Design review of a minibinder against a DUF309 domain-containing protein

The target is a DUF309 domain-containing protein from Rhodobacterales, or possibly one domain of it.

Target sequence: MAGAEISLPPHAHQPGRNPRHGEEVFAAAHASVRPGMDLAALEASLAWRSGWLFITKGYFWEAHEVLEPVWLALPPNAPERRFVQGLIQTANAALKLAMVQPRAALRIVDIAEALLAECASHPALLGLPRRPVEDYLSSIRHDSAEMARKLAL

Starting binder sequence: MDYLEIWDGYPSDDFEARMKRILKWLIEANVPEAEFKRVLRELLKKAGGRSKKYRKIAKDALKEFRRRRRQ

Computed backbone of the complex, before any changes:
Amino acid sequence: MAGAEISLPPHAHQPGRNPRHGEEVFAAAHASVRPGMDLAALEASLAWRSGWLFITKGYFWEAHEVLEPVWLALPPNAPERRFVQGLIQTANAALKLAMVQPRAALRIVDIAEALLAECASHPALLGLPRRPVEDYLSSIRHDSAEMARKLAL
Amino acid sequence: MDYLEIWDGYPSDDFEARMKRILKWLIEANVPEAEFKRVLRELLKKAGGRSKKYRKIAKDALKEFRRRRRQ
Repeated sequence: MAGAEISLPPHAHQPGRNPRHGEEVFAAAHASVRPGMDLAALEASLAWRSGWLFITKGYFWEAHEVLEPVWLALPPNAPERRFVQGLIQTANAALKLAMVQPRAALRIVDIAEALLAECASHPALLGLPRRPVEDYLSSIRHDSAEMARKLAL
Repeated sequence: MDYLEIWDGYPSDDFEARMKRILKWLIEANVPEAEFKRVLRELLKKAGGRSKKYRKIAKDALKEFRRRRRQ
């Protein structure tokens, strides 16, 4: 199959503040992952490739949406599953921060850091180095703590 | 790992669609029936208990799960 081009969603969704996306927005990403795919196939999938890109571009709700089938496709005890869950929680924390909920963001950062720590023996998983994810998560922690102080939370 | 742990930070207004997608995935993956039933119970618990809508979705999914295994 020729590699599918990654499209950004038409807007970054914030629940309760702008419209939900129609199901068609994620159809190609969802279809790119099926039960029984090996790690090489998952690494190449549109869903996986879209996940980190969406996080870096501020599409946090959407990153969760496309990463979920990748997470489902992985064995429960695999380090890759912990890593993908860590990415999902990174996106969730970033969404809370974007929605001005810094205490919720900080709680989720703790969860994401614990998940990333469980795969610390792997410098990269599914072709994504852990270091950029950890750096991003650290920035979310910093910004959330700063916002919480500013809001007297 | 609980299938529901990744839903923190996700608004509940999408719960029906997500429940259906997870159930469809488990059917396609042909997971053991005990695991399918366990996930069904967890989804119904997250749905807030006694909703007739979600119990019907679960019943239909279990029926489809069993139908697929007979083929």

The structures and effects on binding described here are all computed predictions, best read as informed guesses, and none has been measured.

Round 1 mutates the binder's D to T at position 14, which is expected to reduce affinity. In the starting design, the first baseline, this loop aspartate lies against the target's R20 and forms a salt bridge with it. Threonine is shorter and uncharged, and the variant cannot be placed reliably on the target. It may give up the salt bridge without offering anything in return.

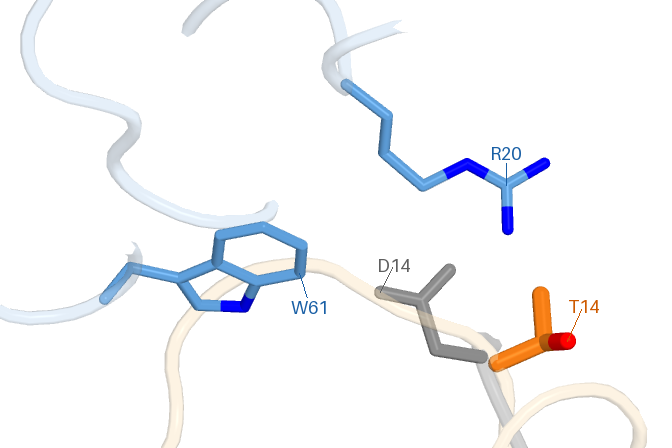
D to T at position 14, overlaid on the baseline pose near target R20 and W61, with the old side chain gray, the new one orange and target residues blue. Here and below, any dashes link polar atoms that lie close in one sampled model; only those that persist from model to model count as bonds in the text.

Round 2 changes I to K at position 22, in the binder's first helix, and this too is expected to reduce affinity. The isoleucine only grazes target E68. Lysine might seem a good partner for that acid, but no dependable binding pose emerges. One possibility is that the hydrophobic side chain helps support the binder's own fold.

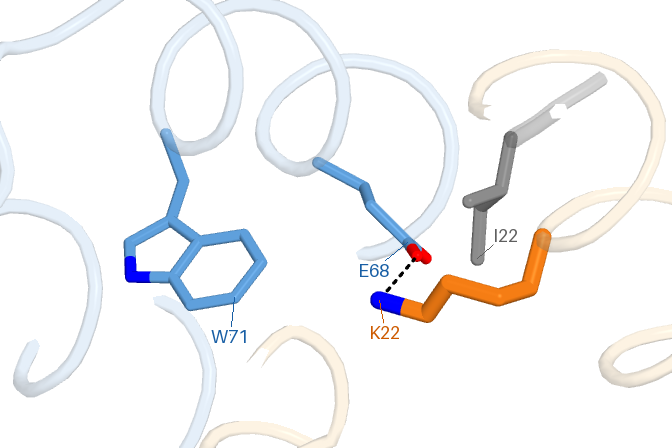
I to K at position 22, with target E68 and W71.

In round 3, D to N at position 14 is expected to enhance affinity greatly. The asparagine loses the salt bridge to target R20 but stays against that residue, adds contact with W61 and hydrogen bonds to E65. Elsewhere, binder R21 and E28 gain salt bridges to target E23 and R34, while binder R18 loses its bridge to E65. An amide can donate a hydrogen bond to a glutamate that aspartate would repel. Since threonine also removes the charge, the benefit probably depends on the amide's reach and geometry. This design becomes the baseline.

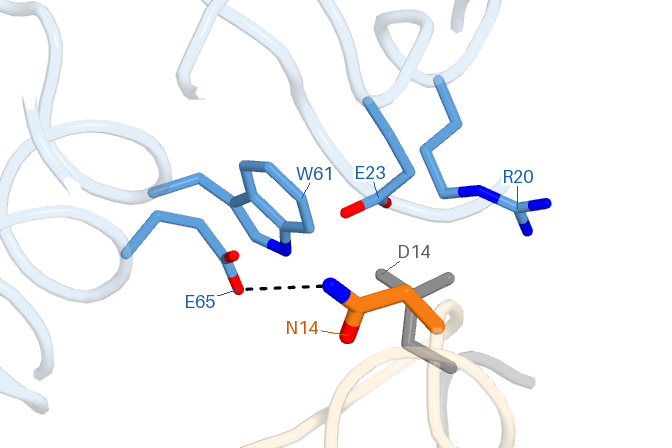
D to N at position 14, with target R20, E23, W61 and E65.

Round 4 tries D to H at position 13, and a large reduction in affinity is expected. The binder's loop aspartate hydrogen bonds to the target's H13, rests against it and P15, and makes a backbone hydrogen bond to R20. Histidine keeps the P15 contact and the backbone bond but loses the target's H13. A compact carboxylate seems to suit that partner better than another imidazole does. The baseline stays.

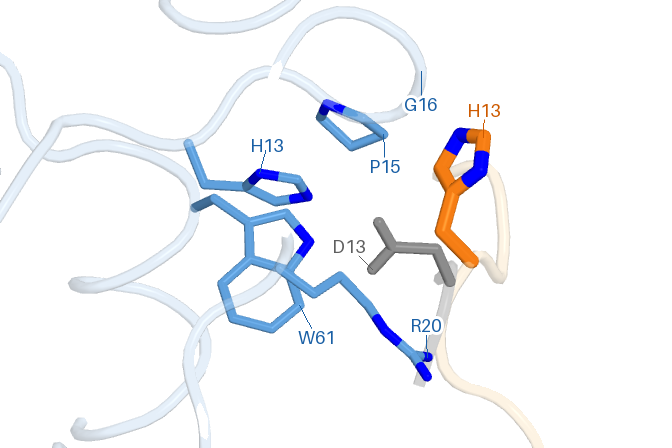
D to H at binder position 13, with target H13, P15, G16, R20 and W61.

Round 5 combines M to Q at position 1 with Y to F at position 10, a pair expected to reduce affinity sharply. Glutamine touches target P76, as methionine does, though it is a more polar neighbor for the proline ring. At loop position 10, removing the hydroxyl costs the hydrogen bond to target E65, while the ring stays on H64 and also meets N92. Binder R21 loses its salt bridge to target E23 and gains one to E68. The loss cannot be assigned to either mutation, and neither is kept.

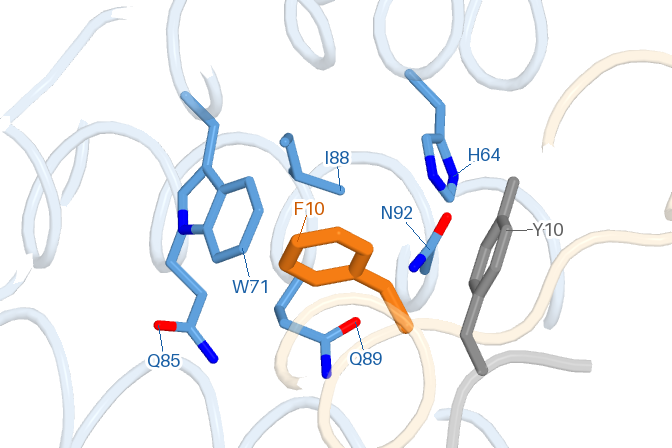
Y to F at position 10, with the old binder overlaid on the new pose and target H64, W71, Q85, I88, Q89 and N92 shown.

For round 6, L to V at position 4 is expected to lower affinity. Neither side chain has a stable contact with the target, so direct contacts do not explain the result. Binder E5 leaves target W71 and binder Y10 loses its hydrogen bond to E65, although other loop contacts form. The β-branched valine may change the loop's preferred shape. Leucine is retained.

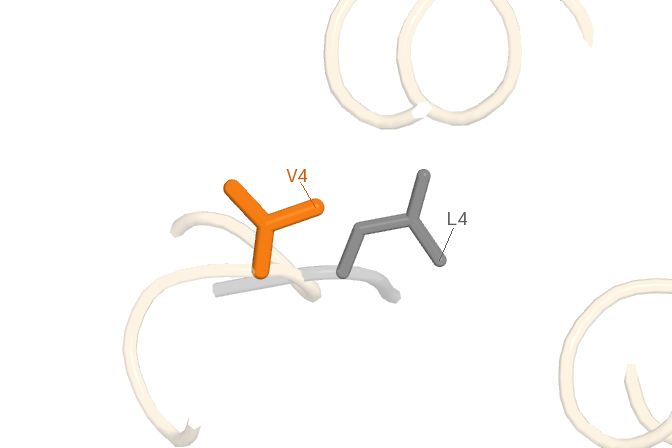
L to V at position 4, with no target residue close enough to be drawn.

Round 7 pairs D to N at position 2 with Y to F at position 10, and together they are expected to enhance affinity. Position 2 only brushes target W71 and R81, before and after. F10 gives up the hydrogen bond to E65 and lies against target W61 and H64, ring-shaped neighbors that suit a phenyl group. The backbone of binder G9 gains a hydrogen bond to target N92, while binder W7 loses one to E68. The opposite outcome in round 5 suggests that the accompanying mutation matters, but neither change is isolated. Both enter the new baseline, alongside N14.

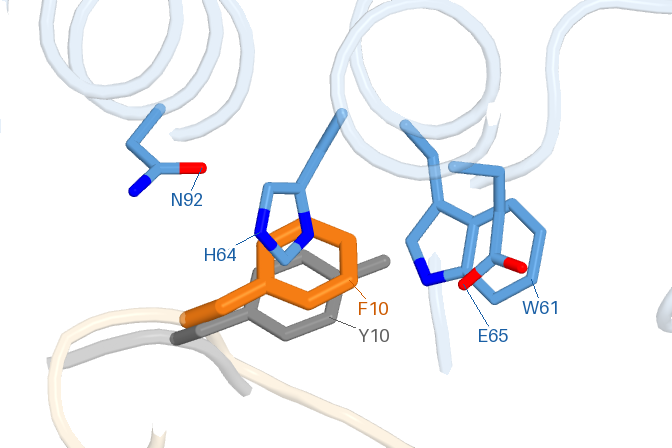
Y to F at position 10, with target W61, H64, E65 and N92.

Round 8 makes D to F at position 13 and N to D at position 14. Affinity is expected to fall steeply, and the binder's placement becomes uncertain. Phenylalanine cannot reproduce the aspartate's hydrogen bond to target H13, and aspartate at 14 puts a negative charge back beside target E65. Both concerns agree with the earlier single mutations, though their shares of this loss are unknown.

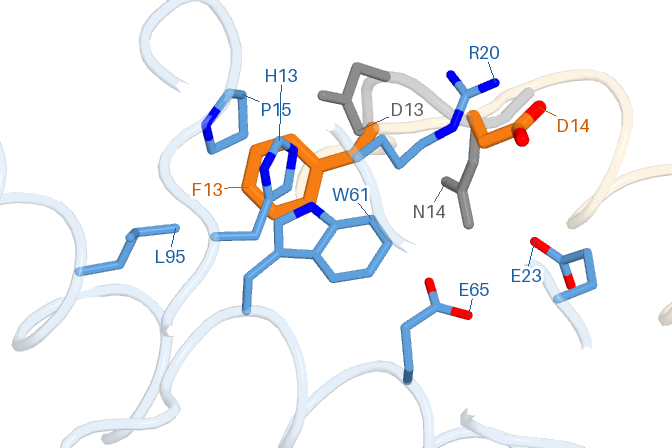
D to F at position 13 and N to D at position 14, overlaid on the baseline pose near target H13, P15, R20, E23, W61, E65 and L95.

In round 9, P to Y at position 11 and R to N at position 18 are expected to reduce affinity substantially. In the baseline, the loop proline sits against target L95, and R18, in the first helix, forms a salt bridge with target E68. The variant has no well-defined pose. Losing the proline's backbone constraint or the arginine's charge and reach could each be responsible, and both residues stay.

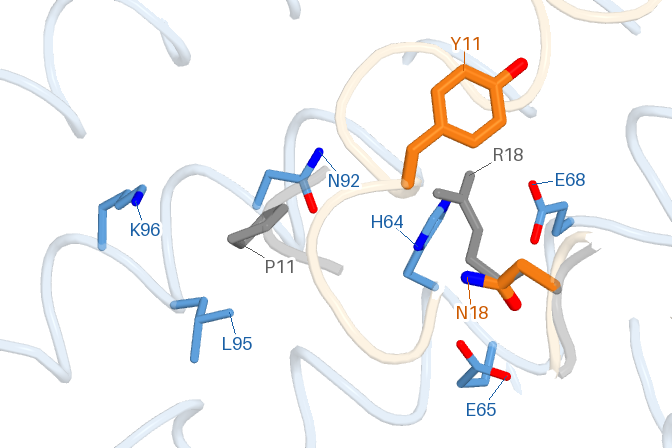
P to Y at position 11 and R to N at position 18, overlaid on the baseline pose near target H64, E65, E68, N92, L95 and K96.

Round 10 repeats D to H at position 13 on the current baseline, and again a large drop in affinity is expected. The histidine retains only the contact with target P15, losing target H13 and R20, including the backbone hydrogen bond. The bonds from binder N14 to target E65 and from binder G9 to target N92 also disappear. The same result in two backgrounds suggests that the aspartate helps position the surrounding loop.

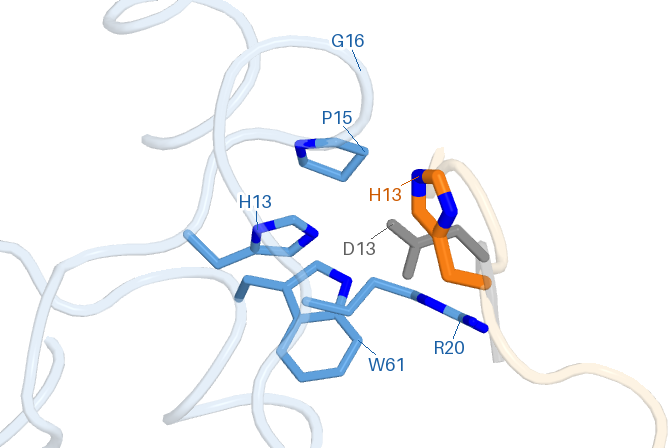
D to H at binder position 13, with target H13, P15, G16, R20 and W61.

Round 11 introduces A to Y at position 17 and R to Y at position 18, which are expected to reduce affinity markedly. These helix residues face acids in the baseline, with A17 against target E23 and R18 bridging to target E68. With the tyrosines, no trustworthy pose is found. Crowding at 17 and loss of positive charge at 18 are both plausible causes. The pair is discarded.

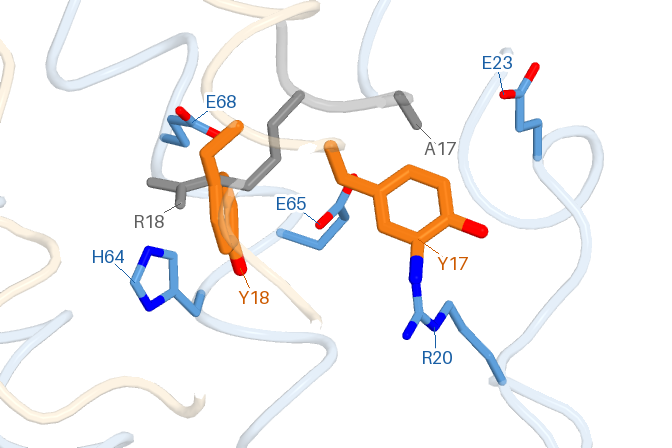
A to Y at position 17 and R to Y at position 18, with target R20, E23, H64, E65 and E68.

Round 12 changes F to A at position 10 and W to F at position 25, with affinity expected to stay about the same. Alanine leaves target W61 and only skims H64 and N92. In the first helix, F25 keeps the tryptophan's contacts with target R34, P35, L72 and A73, losing V33. The loop gains contacts from binder I6 to target I88, from the D8 backbone to Q89 and from P11 to W61, though the G9 bond to N92 goes. These adjustments may compensate for the smaller side chains. With no clear gain, the baseline stands.

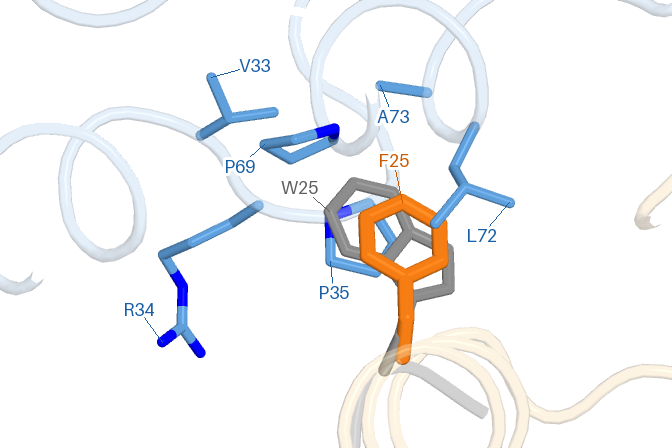
W to F at position 25, with target V33, R34, P35, P69, L72 and A73.

In round 13, I to P at position 6 is expected to reduce affinity strongly. The loop isoleucine nestles against target E68, W71 and Q85, whereas proline contacts only I88. Binder E5 also loses its salt bridge to target R82, and the G9 bond to N92 breaks. Proline probably fills this site poorly and forces a different course on the backbone. It is not kept.

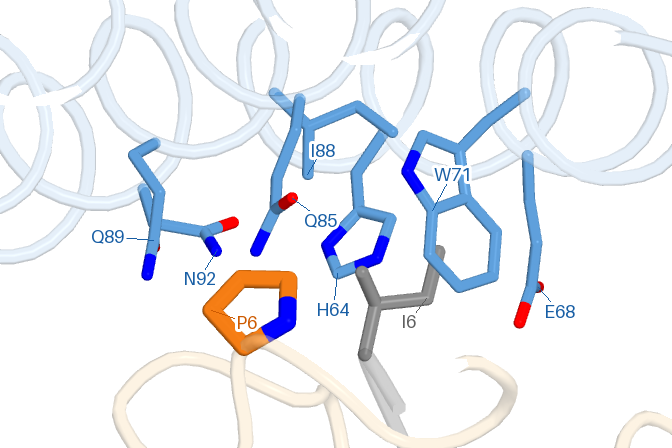
I to P at position 6, with target H64, E68, W71, Q85, I88, Q89 and N92.

Round 14 takes I to V at position 6 and A to V at position 29, and the expected reduction in affinity is large. The whole pose shifts. V6 keeps target W71 and Q85, trades E68 for I88 and makes a backbone hydrogen bond to N92. Position 29, in the first helix, moves from target P35 to R34. Binder W7 gains contacts with target E68 and W71, but binder E5 loses W71 and R82. Either size change might unseat the binder, and both are dropped.

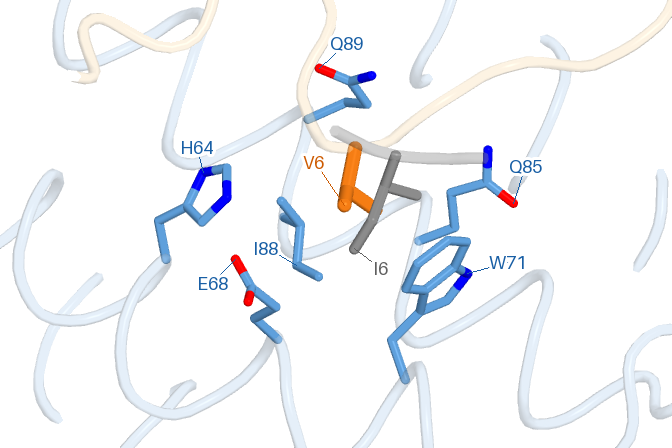
I to V at position 6, with target H64, E68, W71, Q85, I88 and Q89.

Round 15 brings M to W at position 1 and R to K at position 18. Much lower affinity is expected. Tryptophan keeps the methionine's contacts with target P76 and R81, and lysine forms salt bridges with both E65 and E68, so the local contacts do not account for the loss. Farther away, binder G9 loses its bond to target N92 and binder D13 no longer rests against target H13, which may reflect a less well-seated loop. The baseline is unchanged.

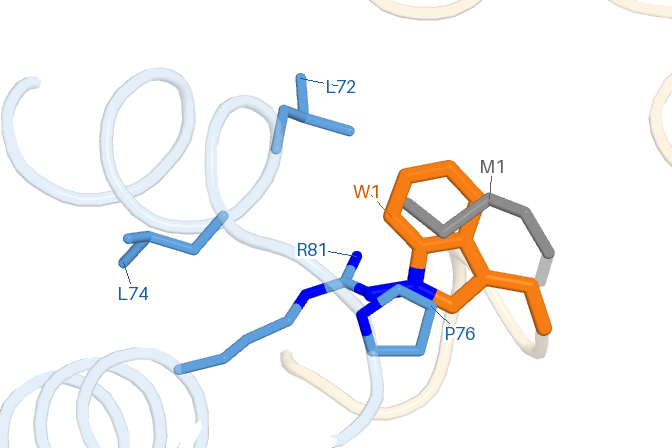
M to W at position 1, with target L72, L74, P76 and R81.

In round 16, I to E at position 6 with R to A at position 18 is expected to reduce affinity severely. The variant does not settle into a credible pose. Both original residues contact target E68, so the pair would place a negative charge beside that acid while removing its positive partner. It also takes a hydrophobic side chain away from target W71. Any of these could contribute, and neither mutation is carried forward.

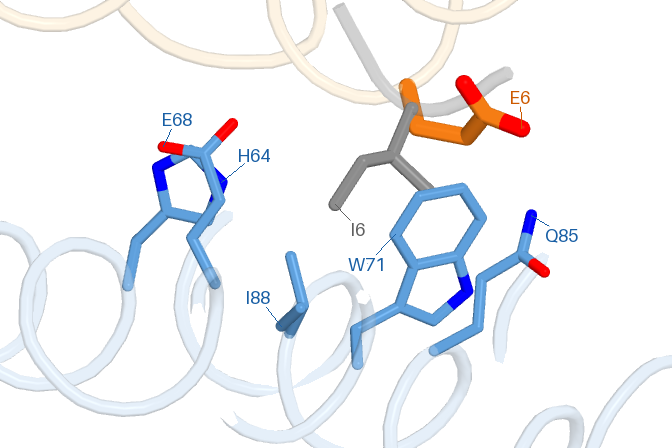
I to E at position 6, overlaid on the baseline pose near target H64, E68, W71, Q85 and I88.

Round 17 mutates M to L at position 1 and A to L at position 29, for a large expected loss of affinity. L1 has no lasting contact with the target, giving up P76 and R81. L29 extends beyond target P35 to V33, R34 and L72, but binder R21 leaves target H30, and the loop loses the G9 bond to N92 and the close fit of D13 against target H13. The added bulk may displace the helix, although the change at position 1 could also be the cause. The pair is set aside.

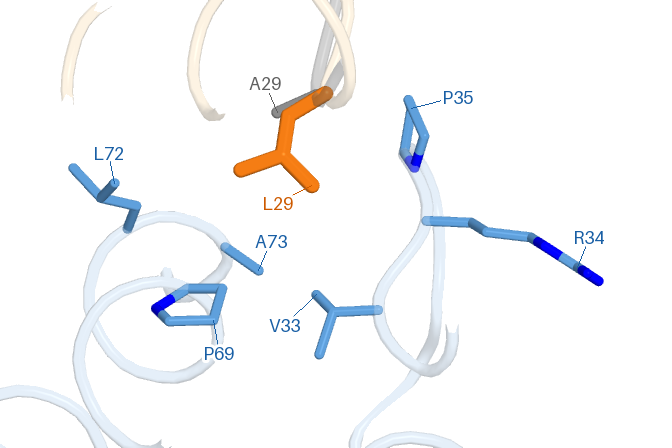
A to L at position 29, with the old binder overlaid on the new pose and target V33, R34, P35, P69, L72 and A73 shown.

Round 18 tests I to F at position 6 and D to E at position 13, which are expected to reduce affinity greatly. Each preserves the general chemistry while enlarging the side chain, yet the binding pose becomes unreliable. Phenylalanine may not fit among target E68, W71 and Q85, and glutamate may be too long to reproduce the hydrogen bond to target H13. The two effects cannot be separated, and the baseline holds.

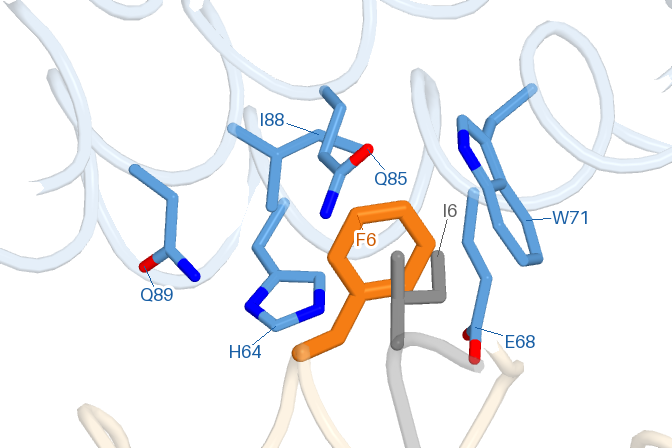
I to F at position 6, with target H64, E68, W71, Q85, I88 and Q89.

In round 19, A to R at position 29 is expected to cut affinity sharply. The alanine sits against target P35, and with arginine there is no convincing placement of the binder. A long, charged side chain probably suits this close, nonpolar contact poorly. The valine and leucine results are consistent with a size limit, though both involve other mutations. Alanine stays.

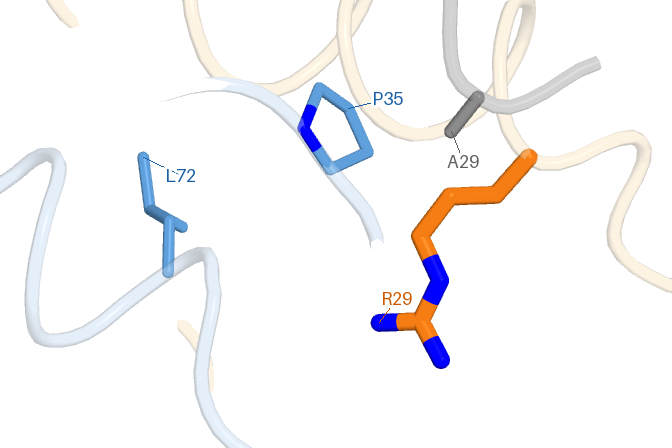
A to R at position 29, with target P35 and L72.

The best design overall is the baseline from round 7, carrying D to N at position 2, Y to F at position 10 and D to N at position 14. Its interface is predicted with confidence, and its expected affinity is far higher than that of the starting design.

Final binder sequence: MNYLEIWDGFPSDNFEARMKRILKWLIEANVPEAEFKRVLRELLKKAGGRSKKYRKIAKDALKEFRRRRRQ

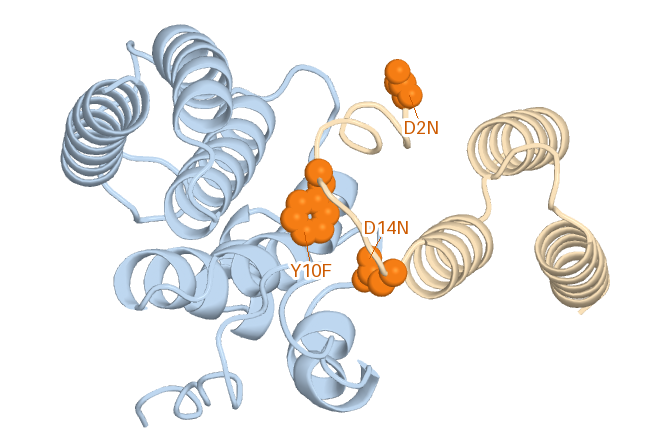
The whole final complex, with the target pale blue, the binder pale orange and the side chains that differ from the start as orange spheres.

For this target, the predictions favor a closely fitted N-terminal loop followed by a helix that offers both positive charge and hydrophobic surface. The clearest preferences are at binder positions 13 and 14. They favor aspartate at 13, hydrogen bonding to target H13, and asparagine at 14, lying against target R20 and W61 and hydrogen bonding to E65. Isoleucine is favored at 6, against target E68, W71 and Q85, and every design that replaces it fares much worse, although only proline is tested alone. The modelled loop is also held by binder E5 at target R82, the G9 backbone at N92 and P11 at L95.

Along the helix, the favored design presents R18 to target E68 and R21 to target E23 and E65. The evidence for R18 comes only from paired mutations, as it does for M1, while R21 is never varied. An aromatic side chain at 25 covers the target patch around P35, L72 and A73, with a small alanine at 29 beside it. Positions 10 and 25 appear to allow some latitude, since alanine and phenylalanine there are tolerated together.

The predictions argue against histidine at 13, aspartate or threonine at 14, proline at 6 and arginine or, less certainly, other bulky residues at 29. They also favor keeping L4 and I22, which matter despite little direct contact with the target. Extra contacts at a mutated position are a poor guide here, as several variants gain them and still have lower expected affinity.